The starting design was a 78-residue minibinder that laid its first and third helices against a DUF1858 domain-containing protein from Deferribacterales. All structures and changes in binding described here were computed, not measured.

Target sequence: MKISKDMIIVDVLRKYPKVVEVFEKFNMGCVSCLGVQNESIEKGCMMHGINPDELINELEKFINENY

Starting design: SVQGQVLMLFAISGEAQAILNRPKQSRRELRRTRSILSEVENLAKELKKATTDERAKEDFNLTVHIAEVLMKKADRLQ

Modelled complex:
């Protein structure tokens, strides 16, 4: 599965709910704010000072191993 | 409404997450927070079974996984 930085975080979570663990590991608190957050992976990473390539690599690895 | 139930469970989970993200929590806060998350998980599973709304099923399923991850965090902090 390829994850792009343009994908909306909550859409990825809805499709692959277990990836909540990856977002929590990166201290991204996106899981609690679904009502108002349609932010992309890129924007979320920018807001939290996270390298989006690192997050995407971990998401793809986790999805391949658990789905 | 089923949408209202989804939003309520997300809000409760968000409050729990905020407690778990504090620099310090008491053991009593951690136990109470974990208990609340267990109840959220159980209710989300029941509501997922009860609804015919496919979007709500996805959101209840996401709620289950959020609760599981946050309970693991609460356990690590104890």
């Amino acid at each position: 599965m390829k994850i792009s930085k343009d994908m909306i975080i909550v859409d990825v979570l809805r499709k692959y709910p277990k990836v909540v663990e990856v977002f929590e590991k990166f201290n991204m608190g996106c899981v609690s704010c679904l009502g108002v957050q349609n932010e992309s992976i890129e924007k979320g990473c920018m807001m939290h000072g996270i390298n989006p390539d690192e997050l995407i690599n971990e998401l793809e690895k986790f999805i391949n191993e658990n789905y | 409404s089923v949408q209202g139930q989804v939003l309520m469970l997300f809000a409760i989970s968000g409050e729990a997450q905020a407690i778990l993200n504090r620099p310090k929590q008491s053991r009593r806060e951690l136990r109470r927070t974990r208990s609340i998350l267990s109840e959220v998980e159980n209710l989300a599973k029941e509501l997922k079974k009860a609804t015919t709304d496919e979007r709500a099923k996805e959101d209840f399923n996401l709620t289950v996984h959020i609760a599981e991850v946050l309970m693991k965090k609460a356990d690590r902090l104890q």

Binder helix 3 ran along the target's helical surface. L62 rested on target L13 and P17, H65 on P17 and K18, I66 on V31, and V69 on V20, E21 and E24. Salt bridges flanked this stretch, joining binder D59, K72 and K73 to target R14, E21 and E24, respectively. From helix 1, F10 leaned on target loop residue L34, and Q17 hydrogen-bonded to target E24 and S32.

## Mutant 1: R55Y

When R55Y was introduced into the starting design, predicted binding held steady. R55, on helix 3, had sat close to the like charge of target R14. Tyrosine removed that charge to no evident benefit, though the mutant's placement was too uncertain to interpret. The mutation was not kept.

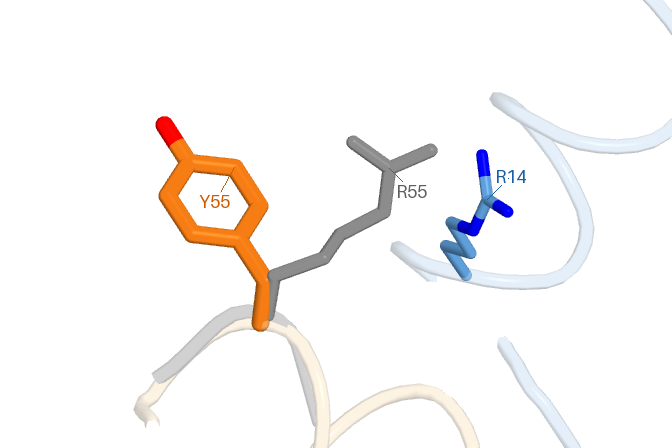
R55Y beside target R14, with the old side chain gray, the new one orange and target residues blue. Here and below, any dashes link polar atoms that lie close in one sampled model; the description keeps to bonds found in a majority of the models.

## Mutant 2: H65V

Adding H65V was predicted to make binding much tighter. Valine touched target P17 and K18, as histidine had. Elsewhere, binder L7 gained contact with target G35 and Q17 with V31, while binder V69 lost target E24. A compact hydrophobic side chain may have suited the proline ring and the lysine's hydrocarbon stem, letting the binder settle closer. This became the best design so far.

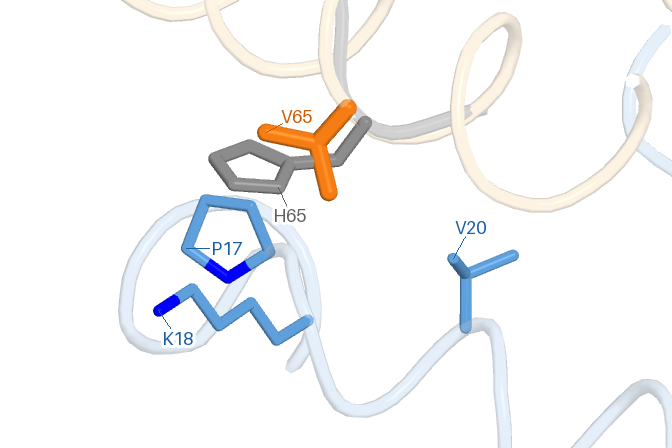
H65V with target P17, K18 and V20.

## Mutant 3: F10Y and K24R

With F10Y and K24R in place, modelled binding was stronger than for the best design so far. Tyrosine kept phenylalanine's contact with target L34 and reached G35 too. Binder position 24, in a loop, had no lasting target contact as either residue. That made tyrosine the likelier contributor, but neither mutation was tested alone. Both were carried forward.

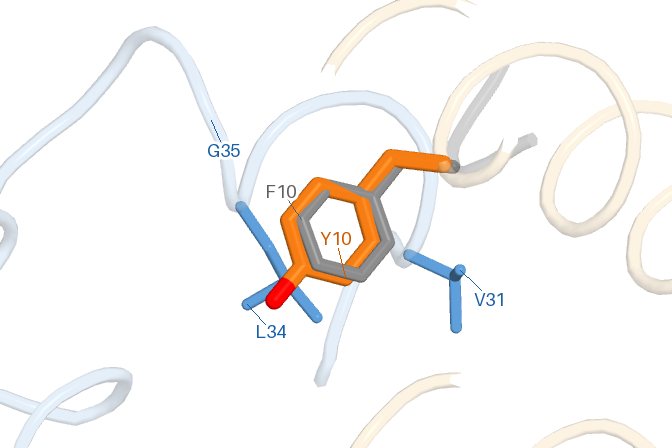
F10Y with target V31, L34 and G35.

## Mutant 4: L62I

L62I seemed to diminish predicted affinity sharply. Isoleucine still touched target L13 but traded P17 for R14. Binder Q17 gained target G29, while binder L7, Y10 and V65 lost G35, L34 and K18, respectively. Branching nearer the backbone apparently spoiled the fit enough to disturb both helices. Leucine stayed.

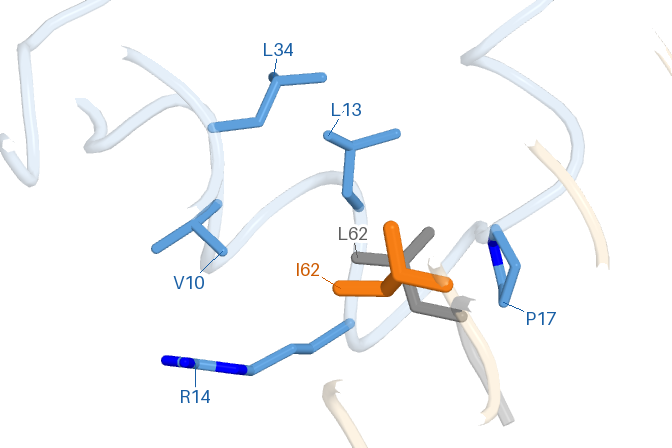
L62I with target V10, L13, R14, P17 and L34.

## Mutant 5: L62R

When L62R was introduced, computed binding declined steeply, and the mutant could not be placed reliably. A long, charged side chain was probably a poor substitute for leucine against nonpolar target L13 and P17, especially with target R14 nearby. It was dropped.

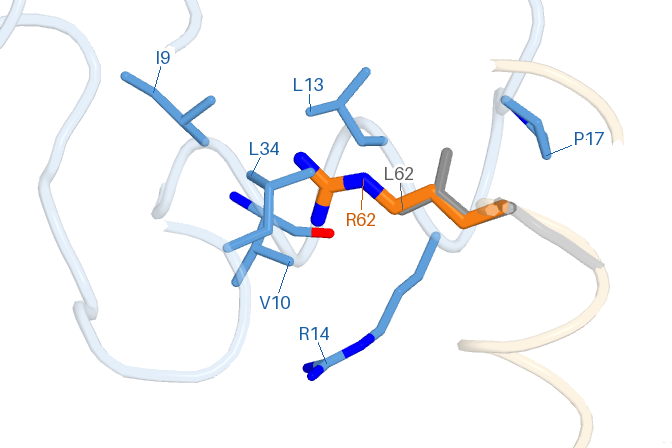
L62R laid onto the earlier design's pose, with target I9, V10, L13, R14, P17 and L34.

## Mutant 6: L62Y

Adding L62Y was expected to make binding far weaker. No dependable binding arrangement emerged, but the ring may have been too bulky for leucine's seat on target L13 and P17. It was not kept.

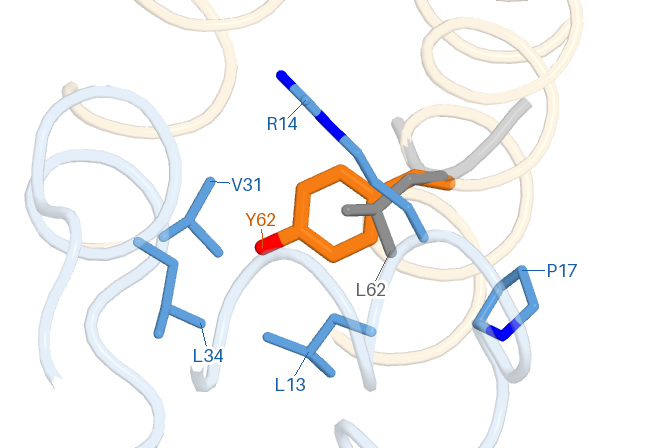
L62Y with target L13, R14, P17, V31 and L34.

## Mutant 7: I66P and V69L

With I66P and V69L in place, predicted binding was much weaker, and the binder's position was uncertain. I66 had covered target V20 and V31, and V69 had met V20 and E21. Proline tends to break a helix, making it the natural suspect, although the two effects were not separated. Neither mutation was retained.

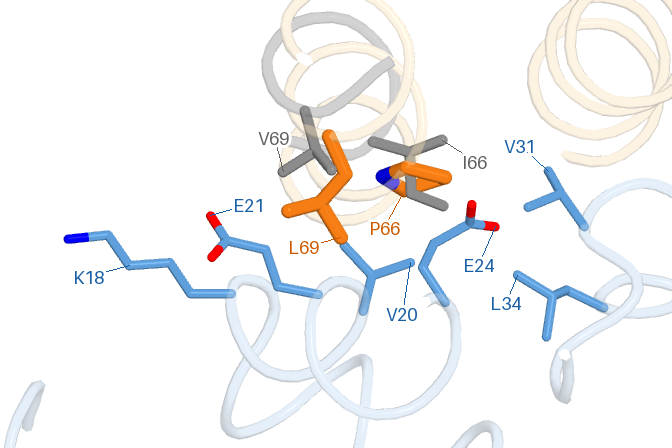
I66P and V69L laid onto the earlier design's pose, with target K18, V20, E21, E24, V31 and L34.

## Mutant 8: V69F

V69F seemed to enhance modelled affinity. Phenylalanine preserved valine's contacts with target V20 and E21 and extended to E24. Its broad ring plausibly covered more of the target valine and the nonpolar stems of the glutamates. This became the best design so far, alongside H65V, F10Y and K24R.

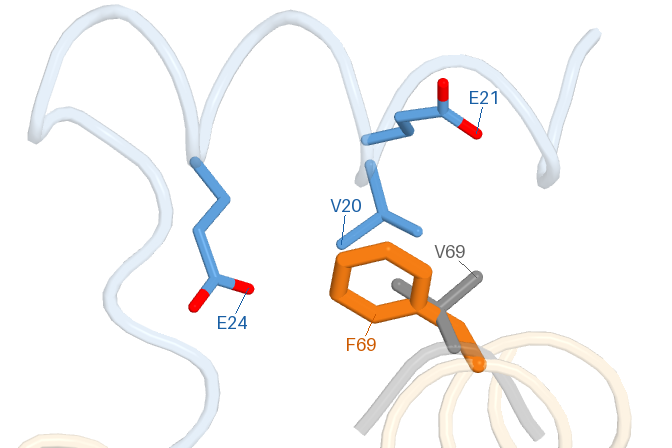
V69F with target V20, E21 and E24.

## Mutant 9: S13R

When S13R was introduced, predicted binding declined sharply. The serine, on helix 1, had grazed target V31, whereas arginine only brushed L34. Binder L7 lost target G35, and Q17 lost both its packing against V31 and its hydrogen bond to that residue's backbone. The long side chain probably pushed helix 1 out of place. Serine stayed.

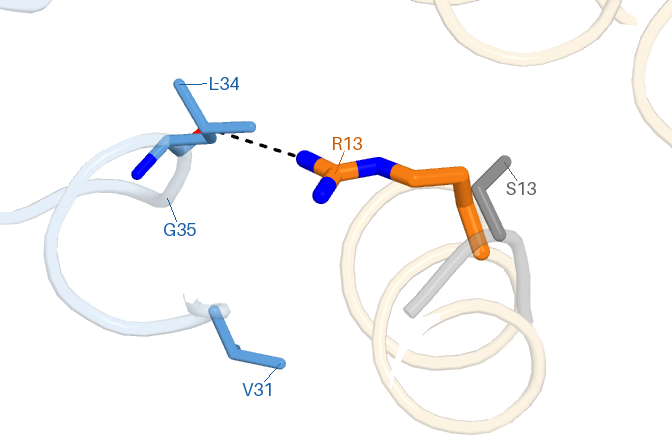
S13R with target V31, L34 and G35.

## Mutant 10: L7R and I36T

Adding L7R and I36T made essentially no difference to computed binding. Arginine lay against target G35 as leucine had, perhaps using its hydrocarbon stem. Binder position 36, on helix 2, made no persistent target contact before or after. The pair was not carried forward.

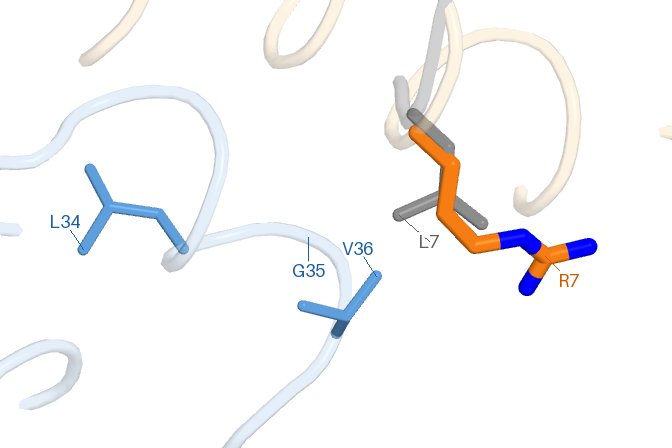
L7R with target L34, G35 and V36.

## Mutant 11: R55D

With R55D in place, predicted binding was weaker than for the best design so far. Despite their shared charge, R55 had by now been resting against target R14. Aspartate offered the opposite charge but made no steady contact, and a new hydrogen bond from binder N21 to target E24 did not compensate. Since tyrosine had been tolerated earlier, side-chain reach may have mattered more than charge. Arginine stayed.

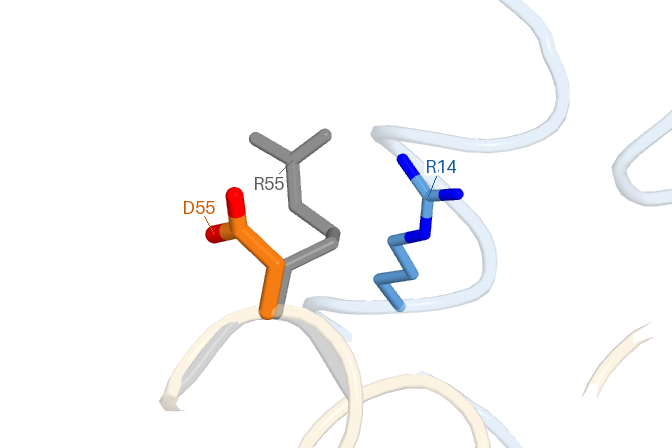
R55D beside target R14.

## Mutant 12: E58W

E58W seemed to diminish predicted affinity greatly and left the docking unresolved. E58, on helix 3, had lain against target R14. Tryptophan removed a complementary charge and added bulk, either of which could have hurt. It was dropped.

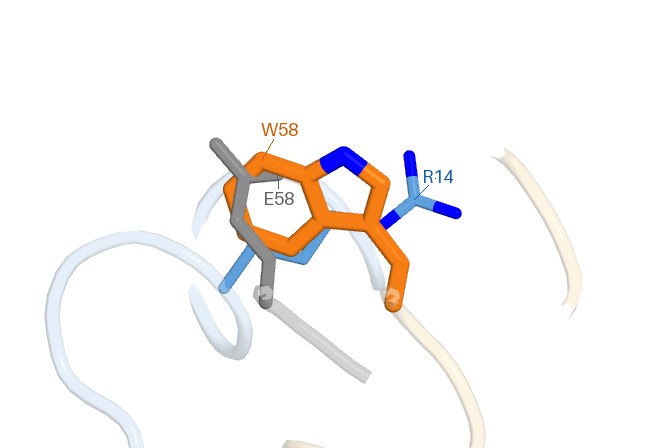
E58W beside target R14.

## Mutant 13: I66L

When I66L was introduced, modelled binding fell steeply. Isoleucine had spanned target V20 and V31, but leucine reached only V20. With size and hydrophobicity essentially unchanged, the loss pointed to shape. Isoleucine stayed.

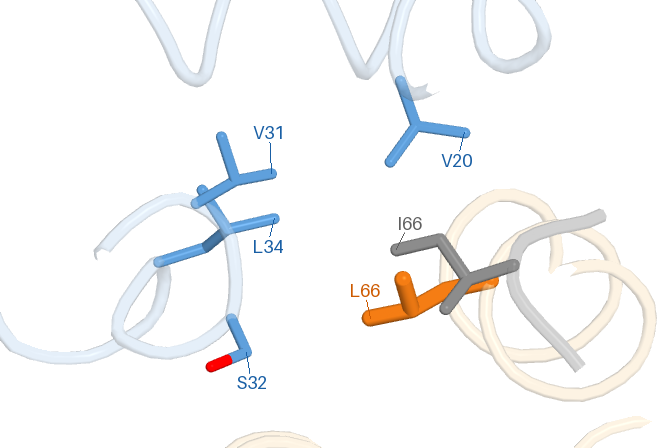
I66L with target V20, V31, S32 and L34.

## Mutant 14: Y10F and L62Q

Adding Y10F and L62Q was predicted to make binding much weaker, with no trustworthy placement. Y10F removed the hydroxyl from the ring lying on target L34 and G35, while L62Q put a polar amide where leucine had met L13 and P17. Earlier designs had accommodated F10, so glutamine was the likelier cause, though it was not isolated. Neither was kept.

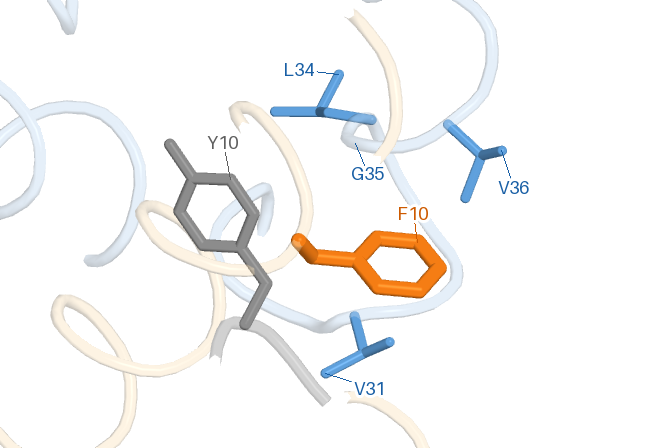
Y10F with target V31, L34, G35 and V36.

## Mutant 15: E58D and I66Q

With E58D and I66Q in place, computed binding was far weaker, and the mutant found no reliable position. Aspartate shortened the side chain that had met target R14, and glutamine made polar the one that had covered V20 and V31. Either could have been responsible, and both were dropped.

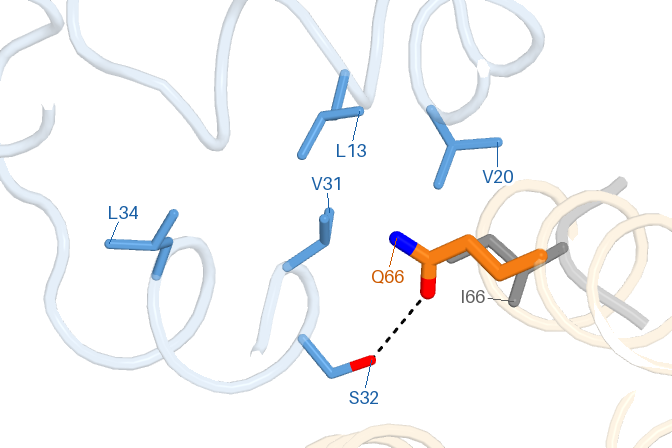
I66Q with target L13, V20, V31, S32 and L34.

## Mutant 16: Y10F and L62F

Y10F with L62F seemed to diminish predicted affinity severely, again leaving the arrangement uncertain. As with L62Y, a ring may have fitted poorly against target L13 and P17, but a contribution from changing the tyrosine beside target L34 and G35 could not be excluded. Neither was retained.

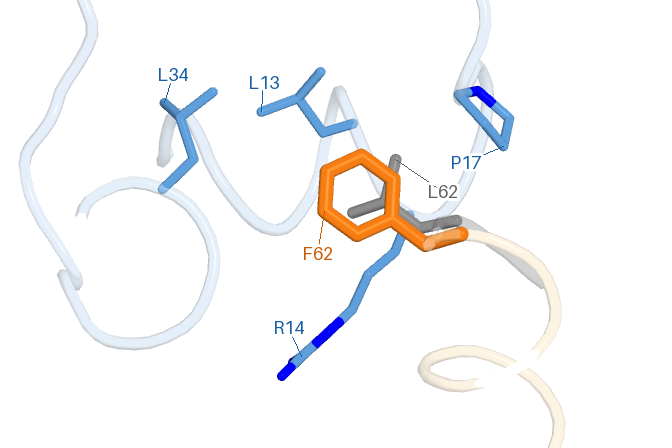
L62F with target L13, R14, P17 and L34.

## Mutant 17: G14Y

When G14Y was introduced, predicted binding declined sharply. The glycine, on helix 1, had only skimmed target V31 and S32, whereas tyrosine pressed against C30 and C33. Binder Q17 gained hydrogen bonds to target S32 but lost its bond to the G29 backbone. Binder D59 packed closer to target R14, while L7 lost G35 and V65 lost K18. The ring probably made its new contacts by displacing the binder. Glycine stayed.

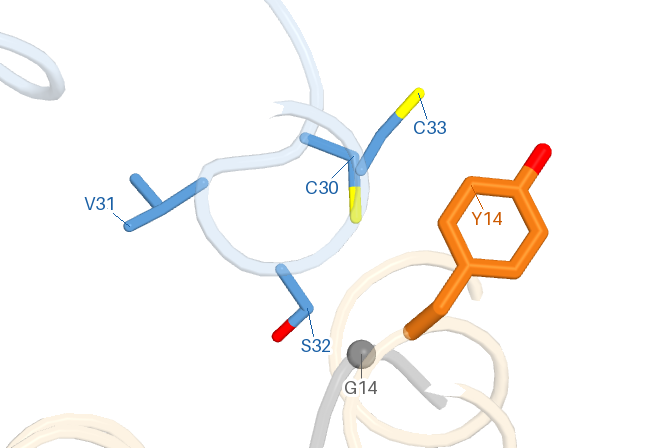
G14Y with target C30, V31, S32 and C33.

## The final design and the target's preferences

The best design overall was mutant 8, carrying F10Y, K24R, H65V and V69F. Its interface was modelled with confidence, and its predicted binding was far stronger than at the start.

Final design: SVQGQVLMLYAISGEAQAILNRPRQSRRELRRTRSILSEVENLAKELKKATTDERAKEDFNLTVVIAEFLMKKADRLQ

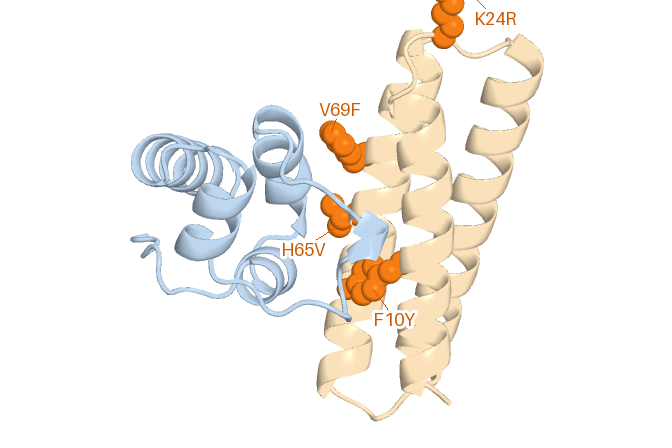
The final complex, with the target pale blue, the binder pale orange and side chains that differ from the start as orange spheres.

The predictions favored a closely fitted hydrophobic face on binder helix 3: leucine at 62 against target L13 and P17, compact valine at 65 against P17 and K18, isoleucine at 66 across V20 and V31, and phenylalanine at 69 over V20, E21 and E24. Around it, they supported keeping binder E58 and the D59 salt bridge at target R14, a long side chain at 55, and the K73 salt bridge to target E24.

On helix 1, the favored arrangement had an aromatic ring at 10, probably tyrosine, against target L34 and G35, small residues at 13 and 14, and Q17 hydrogen-bonding to the backbone of target G29 and V31. Binder position 7 appeared more forgiving. The predictions argued against bulk at 13, 14 or 58, aspartate at 55, and every replacement tried at 62 or 66, where even exchanging leucine and isoleucine was costly.